Q: The target is a uroporphyrinogen III synthase domain-containing protein, and the sequence given here may cover only one domain of it. What is it, and what does the binder start from?
Target sequence: MKRILWLSQHRPLSRQIAELRWIFGEVEVLQDVNPFSSAEDIVQRVRDGGYDETVVVAPLSVIAKLCELGLRPLWAEMEQVVRRGEADVAARGRFYRFVKFRRIKAVRLEFEELG
Starting antibody Fv, heavy and light variable domains: VH: EVKLEESGGGLVQPGGSMKLSCAASGFDIDDHRMDWVRQSPEKGLEWVAEIRGKDSFRAIHYAESVKGRFTVSRDDSKSSVYLQMNSLRAEDTGIYYCSGDNFQYWGQGTLVTVSA VL: QVVLTQSPGIMSASPGEKVTITCSASSSVDSIYWFQQKPGTSPKLWIYSTDLLLSGVPARFRGSGSGTSYSLTISRMEAEDAATYYCQQYGSTPTTFGGGTKLEIK

Backbone model:
């Protein structure tokens, strides 16, 4: 049984709840719509709230820091679709469909020197 | 079948030390929160300590009544959780349960008696 | 920390009687969990996330509530329901339990 922090302004879709139940069995999904100021803010919420998993919508830099701090957040993969009838969510005149959850284990950059 | 089995309890004098063990089978504890909970007639169920899974920083928290005296640890390769208890007091007397997966699984408990 | 106060501390009910046990939190919580314990056995998770029954828990049990006020209800008491019931929260650190309600059969 998992207690899952849903750190997003968007409510979890029924399909997303069903996917989490498929992955983890019994789940409790708790939405937190409050803005976060940093990765450390998110970490504090996870520690204080007793969450086992965190679904996050955040900039790549925040996700990278979360992974460095050891969180390994869940990310909802979305794909753009053409028709409203195919979509789970509409935003800014575009339609999106939920694909699946992924765990982000790390964010790595590889560099090549110029010159 | 999930099974949690506590061991290491017994009689100890005030100020003494004792280490409890919890062995898990049928359950991969690596990704799961594990807890110690004790029970006495005077206080009922009292949470003692938690140790979080790897996806929650392996964070550790203690009840205020045991902070500084008790240390929880885990060895995921042995599917085991431990509770080191130091500076024991009479009020630490009780049955100590190991609990897993957000209190879904419980062992049968091990009795700790702190008496002069 | 969140203090959970259970009421009543002890009660008796006849077979078929409706039973209600309450759990009051000192500050708002997002969920309450209920445990059943019979003498000589470990606590068993009975109701999780306020109102969801564990597999094998009889349908006569119901959990409800929000904020600071929660309850466990048995629609018709049966002899096997005699036990001590504890409420719990672990959504706010530290984890805390209620003092328990001992439910006896008349």
């Amino acid at each position: 049984m998992k207690r899952i922090l849903w750190l997003s302004q968007h409510r979890p879709l029924s399909r997303q709840i069903a996917e989490l139940r498929w992955i983890f069995g019994e789940v409790e999904v708790l939405q937190d719509v409050n803005p976060f100021s940093s990765a450390e803010d998110i970490v504090q919420r996870v520690r204080d709230g007793g969450y086992d998993e965190t679904v996050v919508v955040a900039p790549l830099s925040v996700i990278a820091k979360l992974c460095e701090l050891g969180l390994r957040p869940l990310w909802a993969e979305m794909e753009q679709v053409v028709r409203r009838g195919e979509a789970d969510v509409a935003a800014r005149g575009r339609f999106y469909r939920f694909v699946k959850f992924r765990r982000i284990k790390a964010v790595r950059l590889e560099f090549e020197e110029l010159g | 079948e999930v099974k949690l089995e506590e061991s290491g309890g017994g009689l100890v004098q005030p100020g003494g030390s004792m280490k409890l063990s919890c062995a898990a089978s049928g359950f991969d504890i690596d990704d799961h929160r594990m807890d110690w909970v004790r029970q006495s007639p005077e206080k009922g169920l009292e949470w003692v300590a938690e140790i979080r899974g790897k996806d929650s920083f392996r964070a550790i928290h203690y009840a205020e009544s045991v902070k500084g005296r008790f240390t929880v640890s885990r060895d995921d390769s042995k599917s085991s959780v431990y509770l080191q208890m130091n500076s024991l007091r009479a009020e630490d007397t009780g049955i100590y349960y190991c609990s897993g997966d957000n209190f879904q699984y419980w062992g049968q408990g091990t009795l700790v008696t702190v008496s002069a | 920390q969140v203090v959970l106060t259970q009421s009543p501390g002890i009660m008796s009910a006849s077979p078929g009687e409706k039973v209600t046990i309450t759990c009051s939190a000192s500050s708002s919580v997002d969920s309450i969990y209920w445990f059943q314990q019979k003498p000589g056995t470990s606590p068993k998770l009975w109701i999780y996330s306020t109102d969801l029954l564990l597999s094998g828990v009889p349908a006569r049990f119901r959990g409800s509530g929000s904020g600071t006020s929660y309850s466990l209800t048995i629609s018709r008491m049966e002899a096997e329901d005699a036990a001590t019931y504890y409420c719990q929260q672990y959504g706010s650190t530290p984890t805390t339990f209620g003092g328990g309600t001992k439910l006896e059969i008349k």

A: Enzymes of this family make uroporphyrinogen III, a precursor of heme. The binder is an antibody Fv, numbered sequentially along each chain; its residues carry H: or L:, and target residues carry no prefix. Every structure and every effect on binding here is a computed estimate that only experiments could confirm, so whether any design truly binds is unknown.

Q: What does the site look like?

A: It joins the target's first strand (M1, K2, R3), a second strand and its flanks (E26 to D32), a stretch from V46 to D52, and L69 and G70. Acids (E26, E28, D48, D52) lie close to bases (K2, R3, R47), with greasy patches at M1, L30, V46 and L69. In the starting model, the heavy chain covers V46 to D52 and L69, the light chain covers E26 to L30, and both reach the first strand.

Q: Trial 1 makes three swaps in the heavy chain: H:R52→W and H:K54→D in CDR-H2, and H:N102→Y in CDR-H3. How does it fare?

A: The trio is computed to be unfavorable, and the parent stays. In the parent, H:R52 hydrogen-bonds to the backbone of V46 and R47, H:N102 bonds to D52 and the backbone of M1, and H:K54 sits near R72, a like charge. The variant's placement is unreliable, so its new contacts are unknown. Tryptophan lacks arginine's charge, which may matter, but the three effects can't be separated.

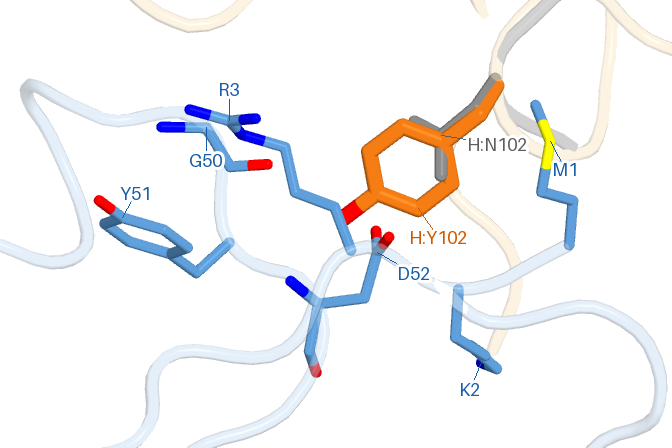
Close-up of H:N102→Y laid onto the parent's pose, with the old side chain gray, the new one orange and target residues including M1, R3 and D52 blue. Each close-up shows one of several predicted models, with close polar atoms joined by dashes; the text goes by what most predictions agree on, which may be fewer bonds.

Q: Trial 2 combines H:F57→S in CDR-H2, H:N102→D in CDR-H3 and L:Y90→T in CDR-L3. What is the prediction?

A: This trio is expected to reduce affinity, so the parent is kept. H:F57 lies against V43, V46, L69, G70 and L71, a largely greasy patch that a small, polar serine would probably fill poorly. L:Y90 rests on R3, and H:N102 bonds to D52. The model places none of the new side chains with confidence, and blame can't be divided.

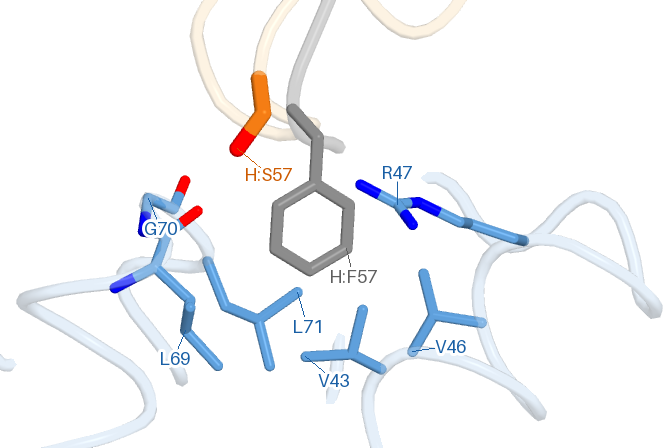
Close-up of H:F57→S laid onto the parent's pose, beside V43, V46, L69, G70 and L71.

Q: Trial 3 is a single swap in CDR-L3, L:Y90→L. Does it help?

A: Yes, it is computed to be favorable and becomes the parent. Leucine still lies against R3, as tyrosine did. Nearby, H:D101 now touches M1, H:N102 touches R3, and H:Q104 hydrogen-bonds to the backbone of M1. The smaller side chain may let the heavy chain settle closer to the first strand.

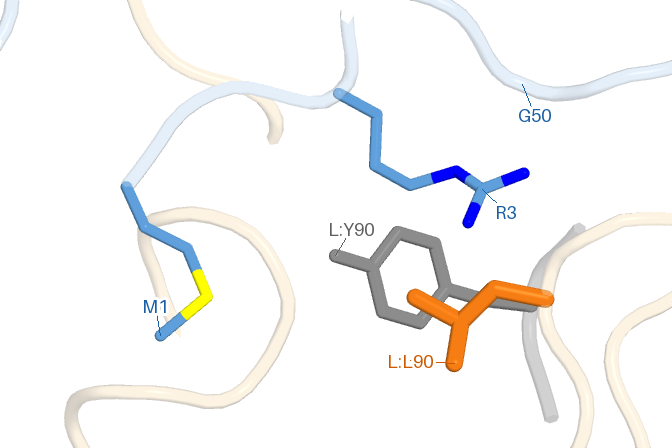
Close-up of L:Y90→L with target residues M1, R3 and G50.

Q: Trial 4 changes H:Q104→Y in CDR-H3, L:Y48→I in the light-chain framework and L:G91→S in CDR-L3. What happens?

A: The combination is computed to be unfavorable, and the parent stands. H:Y104 trades a hydrogen bond to M1's backbone for contact with M1. L:I48 keeps the contact with M1 but loses tyrosine's hydrogen bond to E26, which isoleucine's side chain cannot make. L:G91 has only slight contact either way. L:T93 also lets go of R47 and D48, so several losses overlap.

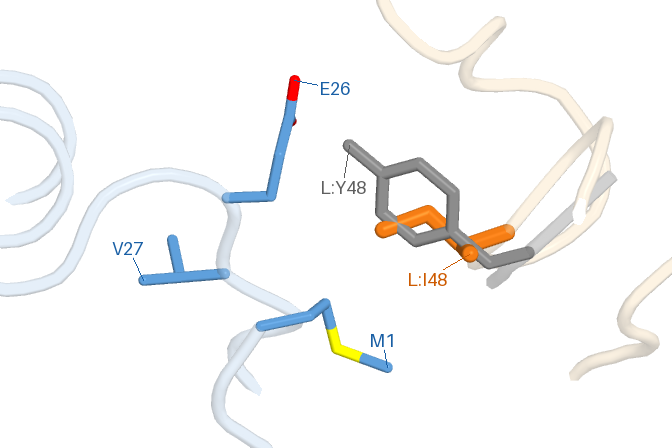
Close-up of L:Y48→I with target residues M1, E26 and V27.

Q: Trial 5 tests the framework position alone, L:Y48→L. What then?

A: It is computed to be strongly unfavorable, and the parent is retained. L:Y48 touches M1 and E26 and hydrogen-bonds to E26; leucine offers grease but no hydrogen-bonding group. That loss is a likely reason, though the variant's pose is too uncertain to show what replaces it. Here the effect belongs to one swap.

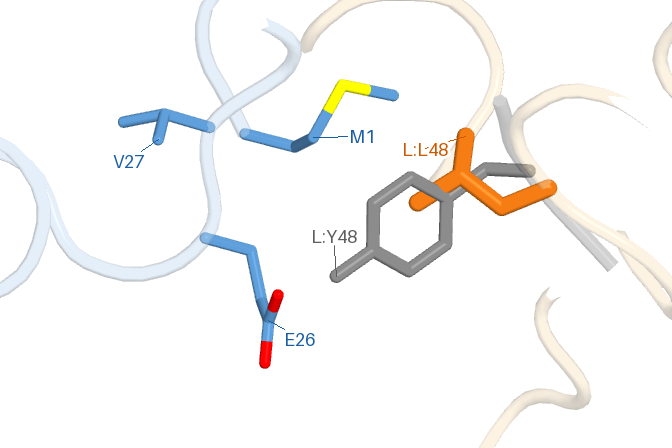
Close-up of L:Y48→L with target residues M1, E26 and V27.

Q: Trial 6 is also single: H:N102→D in CDR-H3. How does it come out?

A: A large loss of affinity is expected, and the parent is unchanged. H:N102 hydrogen-bonds to D52 and to M1's backbone, and touches R3. Aspartate is similar in size but negative, so repulsion from D52 probably outweighs any attraction to R3. The new pose is not dependable enough to confirm this.

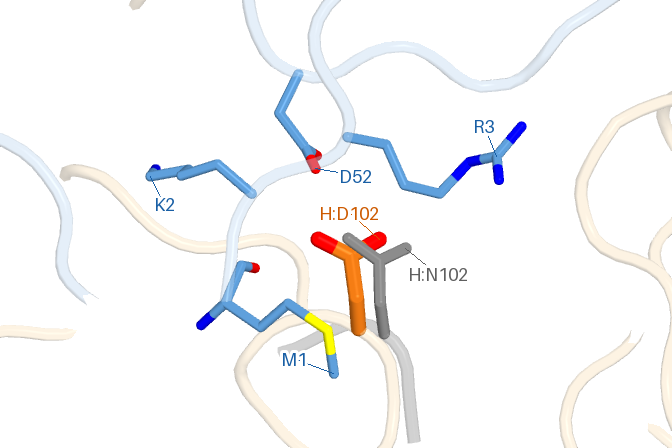
Close-up of H:N102→D with target residues M1, K2, R3 and D52.

Q: Trial 7 joins H:S56→D in CDR-H2, L:D30→E in CDR-L1 and L:S92→G in CDR-L3. And the result?

A: It is computed to be strongly unfavorable; the parent remains. H:S56 hydrogen-bonds to Y51's backbone, L:D30 forms a salt bridge with R3 and touches L30, and L:S92 only grazes D48. Glutamate keeps the charge of aspartate but is longer, so the fit at R3 may change. With no trustworthy pose, the contacts cannot say which swap does the harm.

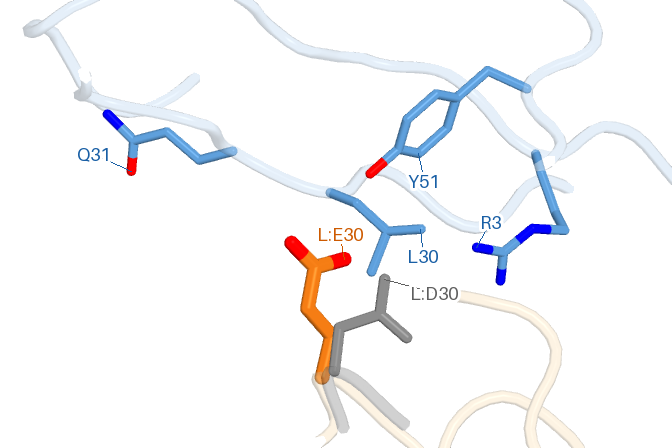
Close-up of L:D30→E laid onto the parent's pose, near R3, L30, Q31 and Y51.

Q: Trial 8 swaps one CDR-L3 residue, L:T95→R. What does the prediction say?

A: The swap is expected to enhance affinity and is carried forward. L:T95 has no lasting contact with the target, whereas L:R95 hydrogen-bonds to the backbone of R47 and D48. H:R52 also shifts, gaining a salt bridge with D52. A few bonds are lost, including H:Q104 to M1, but arginine's long, charged side chain plausibly suits this acid-bearing stretch.

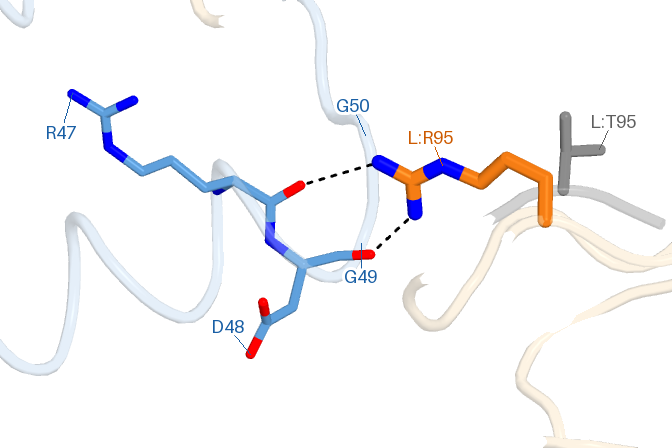
Close-up of L:T95→R with target residues R47, D48, G49 and G50.

Q: Trial 9 makes H:F57→G in CDR-H2, L:D30→L in CDR-L1 and L:L90→R in CDR-L3. Where does it land?

A: Far below the parent, which stays: the trio is computed to be strongly unfavorable. H:F57 covers V46, L69 and their neighbors, L:D30 pairs with R3 and bonds to Y51, and L:L90 rests on R3. Arginine at L:90 would bring a positive charge toward R3, a plausible source of trouble. The variant's pose is unreliable, so that remains a suspicion.

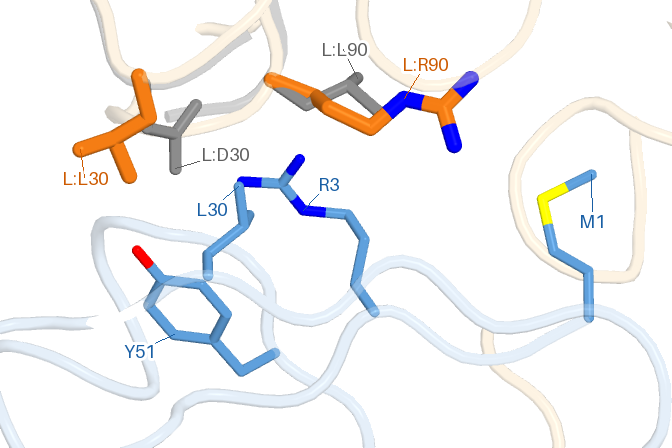
Close-up of L:D30→L and L:L90→R laid onto the parent's pose, near M1, R3, L30 and Y51.

Q: Trial 10 takes H:D31→M in CDR-H1, H:D101→S in CDR-H3 and L:S49→Q in CDR-L2. Does it hold up?

A: No, affinity is expected to fall sharply, and the parent is kept. Yet much of the interface survives. H:M31 keeps its backbone hydrogen bond to K2, and H:S101 still bonds to M1's backbone but no longer rests on M1. L:Q49 exchanges the bond to E28 for one to V29's backbone. These modest changes don't explain so large a drop.

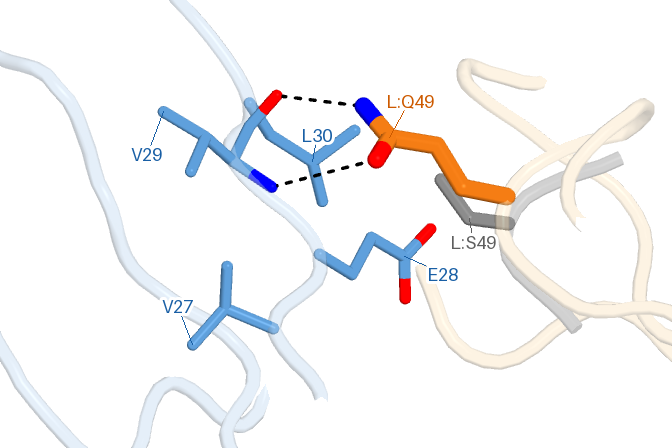
Close-up of L:S49→Q with target residues V27, E28, V29 and L30.

Q: Trial 11 brings H:S56→F in CDR-H2, L:D30→L in CDR-L1 and L:L54→R in CDR-L2. What is its outcome?

A: It is computed to be favorable, and all three swaps join the parent. H:F56 gives up serine's hydrogen bonds to the backbone of Y51 and D52 but lies against D52. L:L30 loses the salt bridge with R3 yet keeps its contact with target L30, grease against grease. L:R54, where leucine had no lasting contact, forms a salt bridge with E26. That new charge pairing may help, but the gain belongs to the trio.

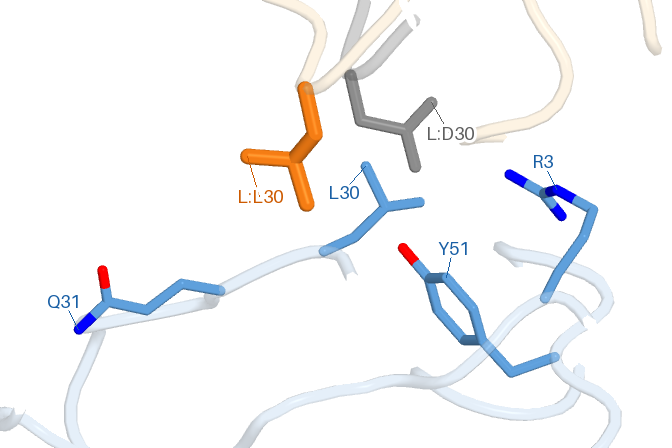
Close-up of L:D30→L with target residues R3, L30, Q31 and Y51.

Q: Trial 12 tries H:F56→H in CDR-H2, H:N102→G in CDR-H3 and L:S49→E in CDR-L2. How does that fare?

A: It is computed to be strongly unfavorable, leaving the parent in place. H:H56 still touches D52 and adds a hydrogen bond to its backbone. H:G102, with no side chain, loses asparagine's contacts with M1, R3 and D52. L:E49 makes a backbone hydrogen bond to E28 but sets a negative charge beside it. Those last two changes are the likelier culprits, though they aren't tested apart.

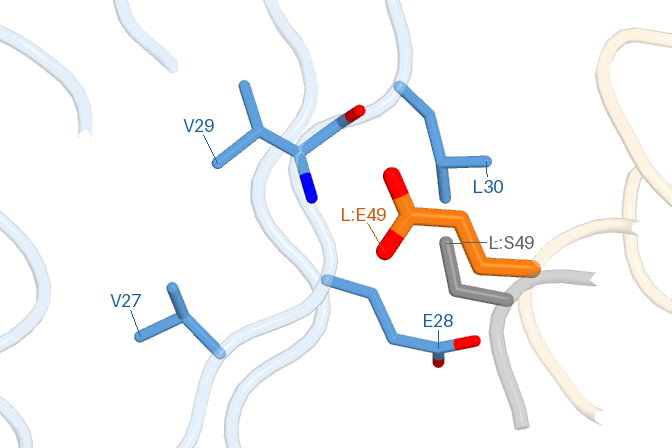
Close-up of L:S49→E with target residues V27, E28, V29 and L30.

Q: Trial 13 swaps H:G53→Y in CDR-H2, with H:N102→H and H:Q104→V in CDR-H3. What follows?

A: This trio is expected to enhance affinity, and all of it is carried forward. H:Y53 gains a hydrogen bond to D52, where glycine had no lasting contact. H:H102 keeps the bond to D52 and touches M1, R3 and D52, while H:V104 rests on M1, which glutamine hardly met. Greater contact with M1 and D52 is a reasonable explanation, but the credit is shared.

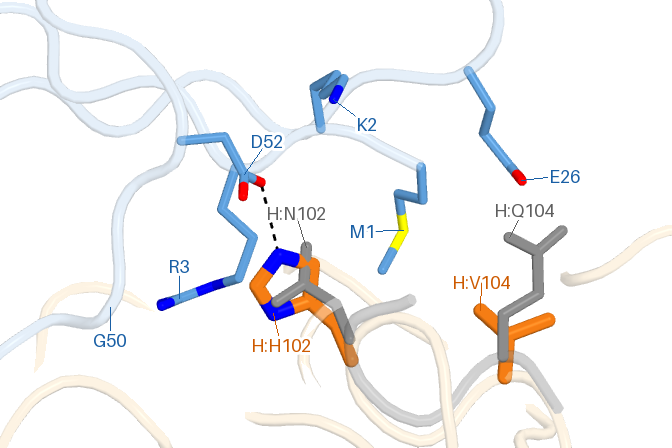
Close-up of H:N102→H and H:Q104→V with target residues including M1, R3, E26 and D52.

Q: Trial 14 is a lone CDR-L3 swap, L:T93→L. Does it matter?

A: Hardly: it is computed to be neutral, and the parent stays. L:T93 has only light contact with D48, and leucine touches it more fully. A greasy side chain against an acid probably gains little.

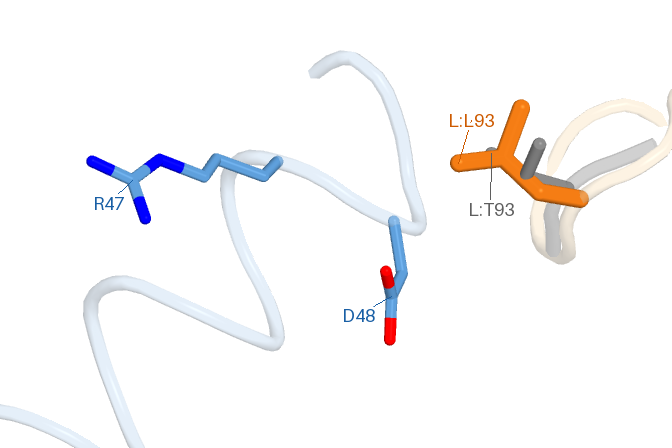
Close-up of L:T93→L with target residues R47 and D48.

Q: Trial 15 combines H:D31→F in CDR-H1, L:Y33→K in CDR-L1 and L:R95→E in CDR-L3. What is expected?

A: A large reduction in affinity, so the parent is retained. L:Y33 touches M1 and E28 and hydrogen-bonds to E28; L:R95 bonds to D48's backbone; H:D31 has slight contact with K2. Glutamate at L:95 would bring a negative charge near D48, a likely penalty. No dependable pose exists to apportion the damage.

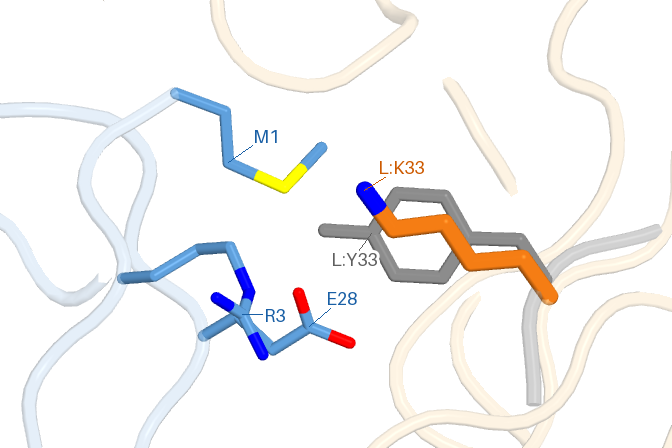
Close-up of L:Y33→K with target residues M1, R3 and E28.

Q: Trial 16 pairs H:F57→G in CDR-H2 and H:D101→N in CDR-H3 with L:R54→Y in CDR-L2. Better or worse?

A: Neither; it is computed to be about neutral, and the parent stays. H:F57 by now touches only G70, and glycine drops that contact. H:N101 keeps the bond to M1's backbone and also rests on M1. L:Y54 loses the salt bridge with E26. The gain at M1 may offset the losses, but the contacts don't settle it.

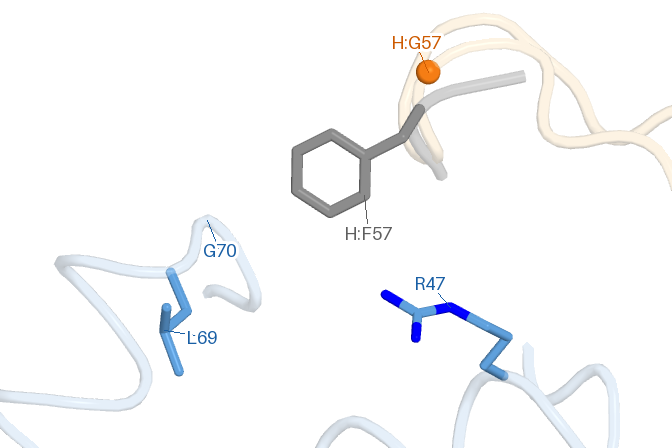
Close-up of H:F57→G with target residues R47, L69 and G70.

Q: Trial 17 changes H:F56→I in CDR-H2, L:Y33→W in CDR-L1 and L:G91→N in CDR-L3. What comes of it?

A: Essentially no change in affinity is expected, and the parent is kept. H:I56 moves from V46 to G70. L:W33 preserves the hydrogen bond to E28 and the contact with M1, and also reaches R3. L:N91 stays at the margin. Each swap is broadly conservative in its contacts, which fits a level result.

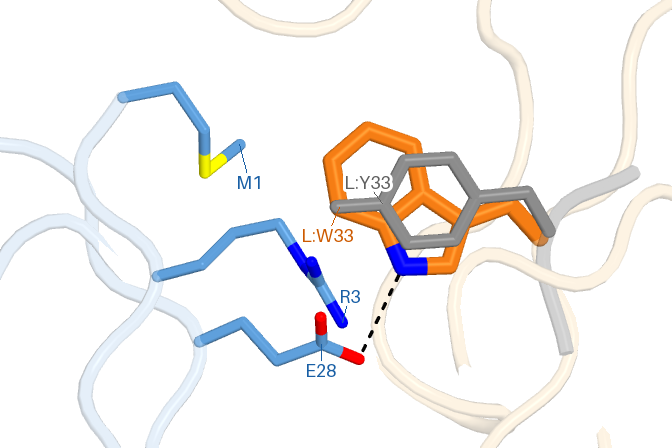
Close-up of L:Y33→W with target residues M1, R3 and E28.

Q: Trial 18 makes H:F57→D in CDR-H2, H:D101→N in CDR-H3 and L:L30→N in CDR-L1. How does it compare?

A: It is computed to be on a par with the parent, which is not replaced. H:D57 loses the contact with G70, while H:N101 keeps its bond to M1's backbone and adds contact with M1. L:N30 swaps its contacts with L30 and D32 for a hydrogen bond to Y51. Gains and losses may cancel.

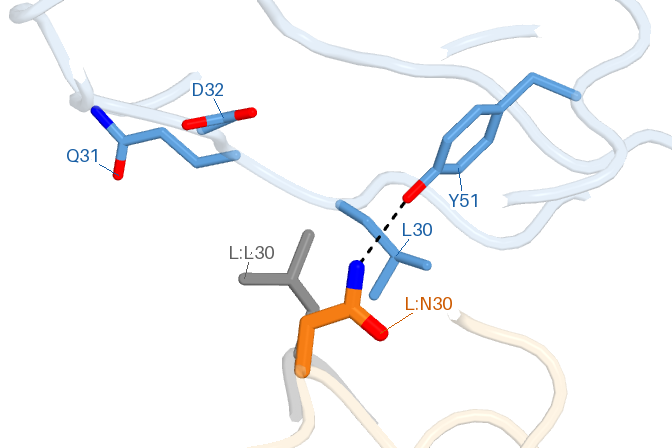
Close-up of L:L30→N with target residues L30, Q31, D32 and Y51.

Q: Which design leads, then?

A: The parent set by trial 13. It carries H:G53→Y, H:S56→F, H:N102→H, H:Q104→V, L:D30→L, L:L54→R, L:Y90→L and L:T95→R, and is predicted to be far better than the start.
Leading design, heavy and light variable domains: VH: EVKLEESGGGLVQPGGSMKLSCAASGFDIDDHRMDWVRQSPEKGLEWVAEIRYKDFFRAIHYAESVKGRFTVSRDDSKSSVYLQMNSLRAEDTGIYYCSGDHFVYWGQGTLVTVSA VL: QVVLTQSPGIMSASPGEKVTITCSASSSVLSIYWFQQKPGTSPKLWIYSTDLLRSGVPARFRGSGSGTSYSLTISRMEAEDAATYYCQQLGSTPRTFGGGTKLEIK

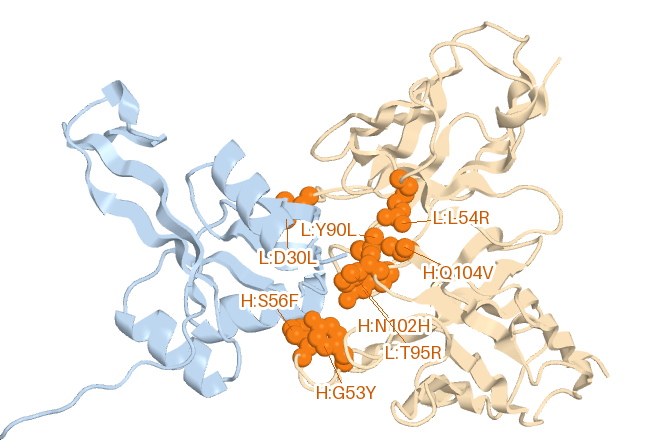
The whole complex, with the target pale blue, the binder pale orange and the side chains that differ from the start shown as orange spheres.

Q: What does this target want from a binder?

A: The clearest preferences come from single swaps. The predictions favor tyrosine at L:48, where it meets M1 and E26; leucine does badly there, and isoleucine sits in a losing trio. At H:102 they favor a neutral or histidine side chain that bonds to D52, and disfavor aspartate. Bulk alone isn't enough, since tyrosine there is in a losing trio. Leucine beats tyrosine at L:90 beside R3, and arginine beats threonine at L:95, near D48.

Other lessons are shared among swaps. An aromatic at L:33, tyrosine or tryptophan, keeps the contacts with M1 and E28. Serine at L:49 bonds to E28, and both its replacements fall in strongly losing trios. Tyrosine at H:53 and valine at H:104 arrive in a winning trio, as do phenylalanine at H:56, leucine at L:30 and arginine at L:54. The last three look replaceable, because isoleucine, asparagine and tyrosine respectively appear in level trios.

Some positions seem forgiving. L:93 accepts leucine, and H:101 takes asparagine in level trios. H:57 is less clear: its replacements lose in early trios but break even once phenylalanine touches only G70.

What to avoid, on these predictions, is negative charge facing D52, and probably also near E28 or D48, along with positive charge pushed at R3 from L:90.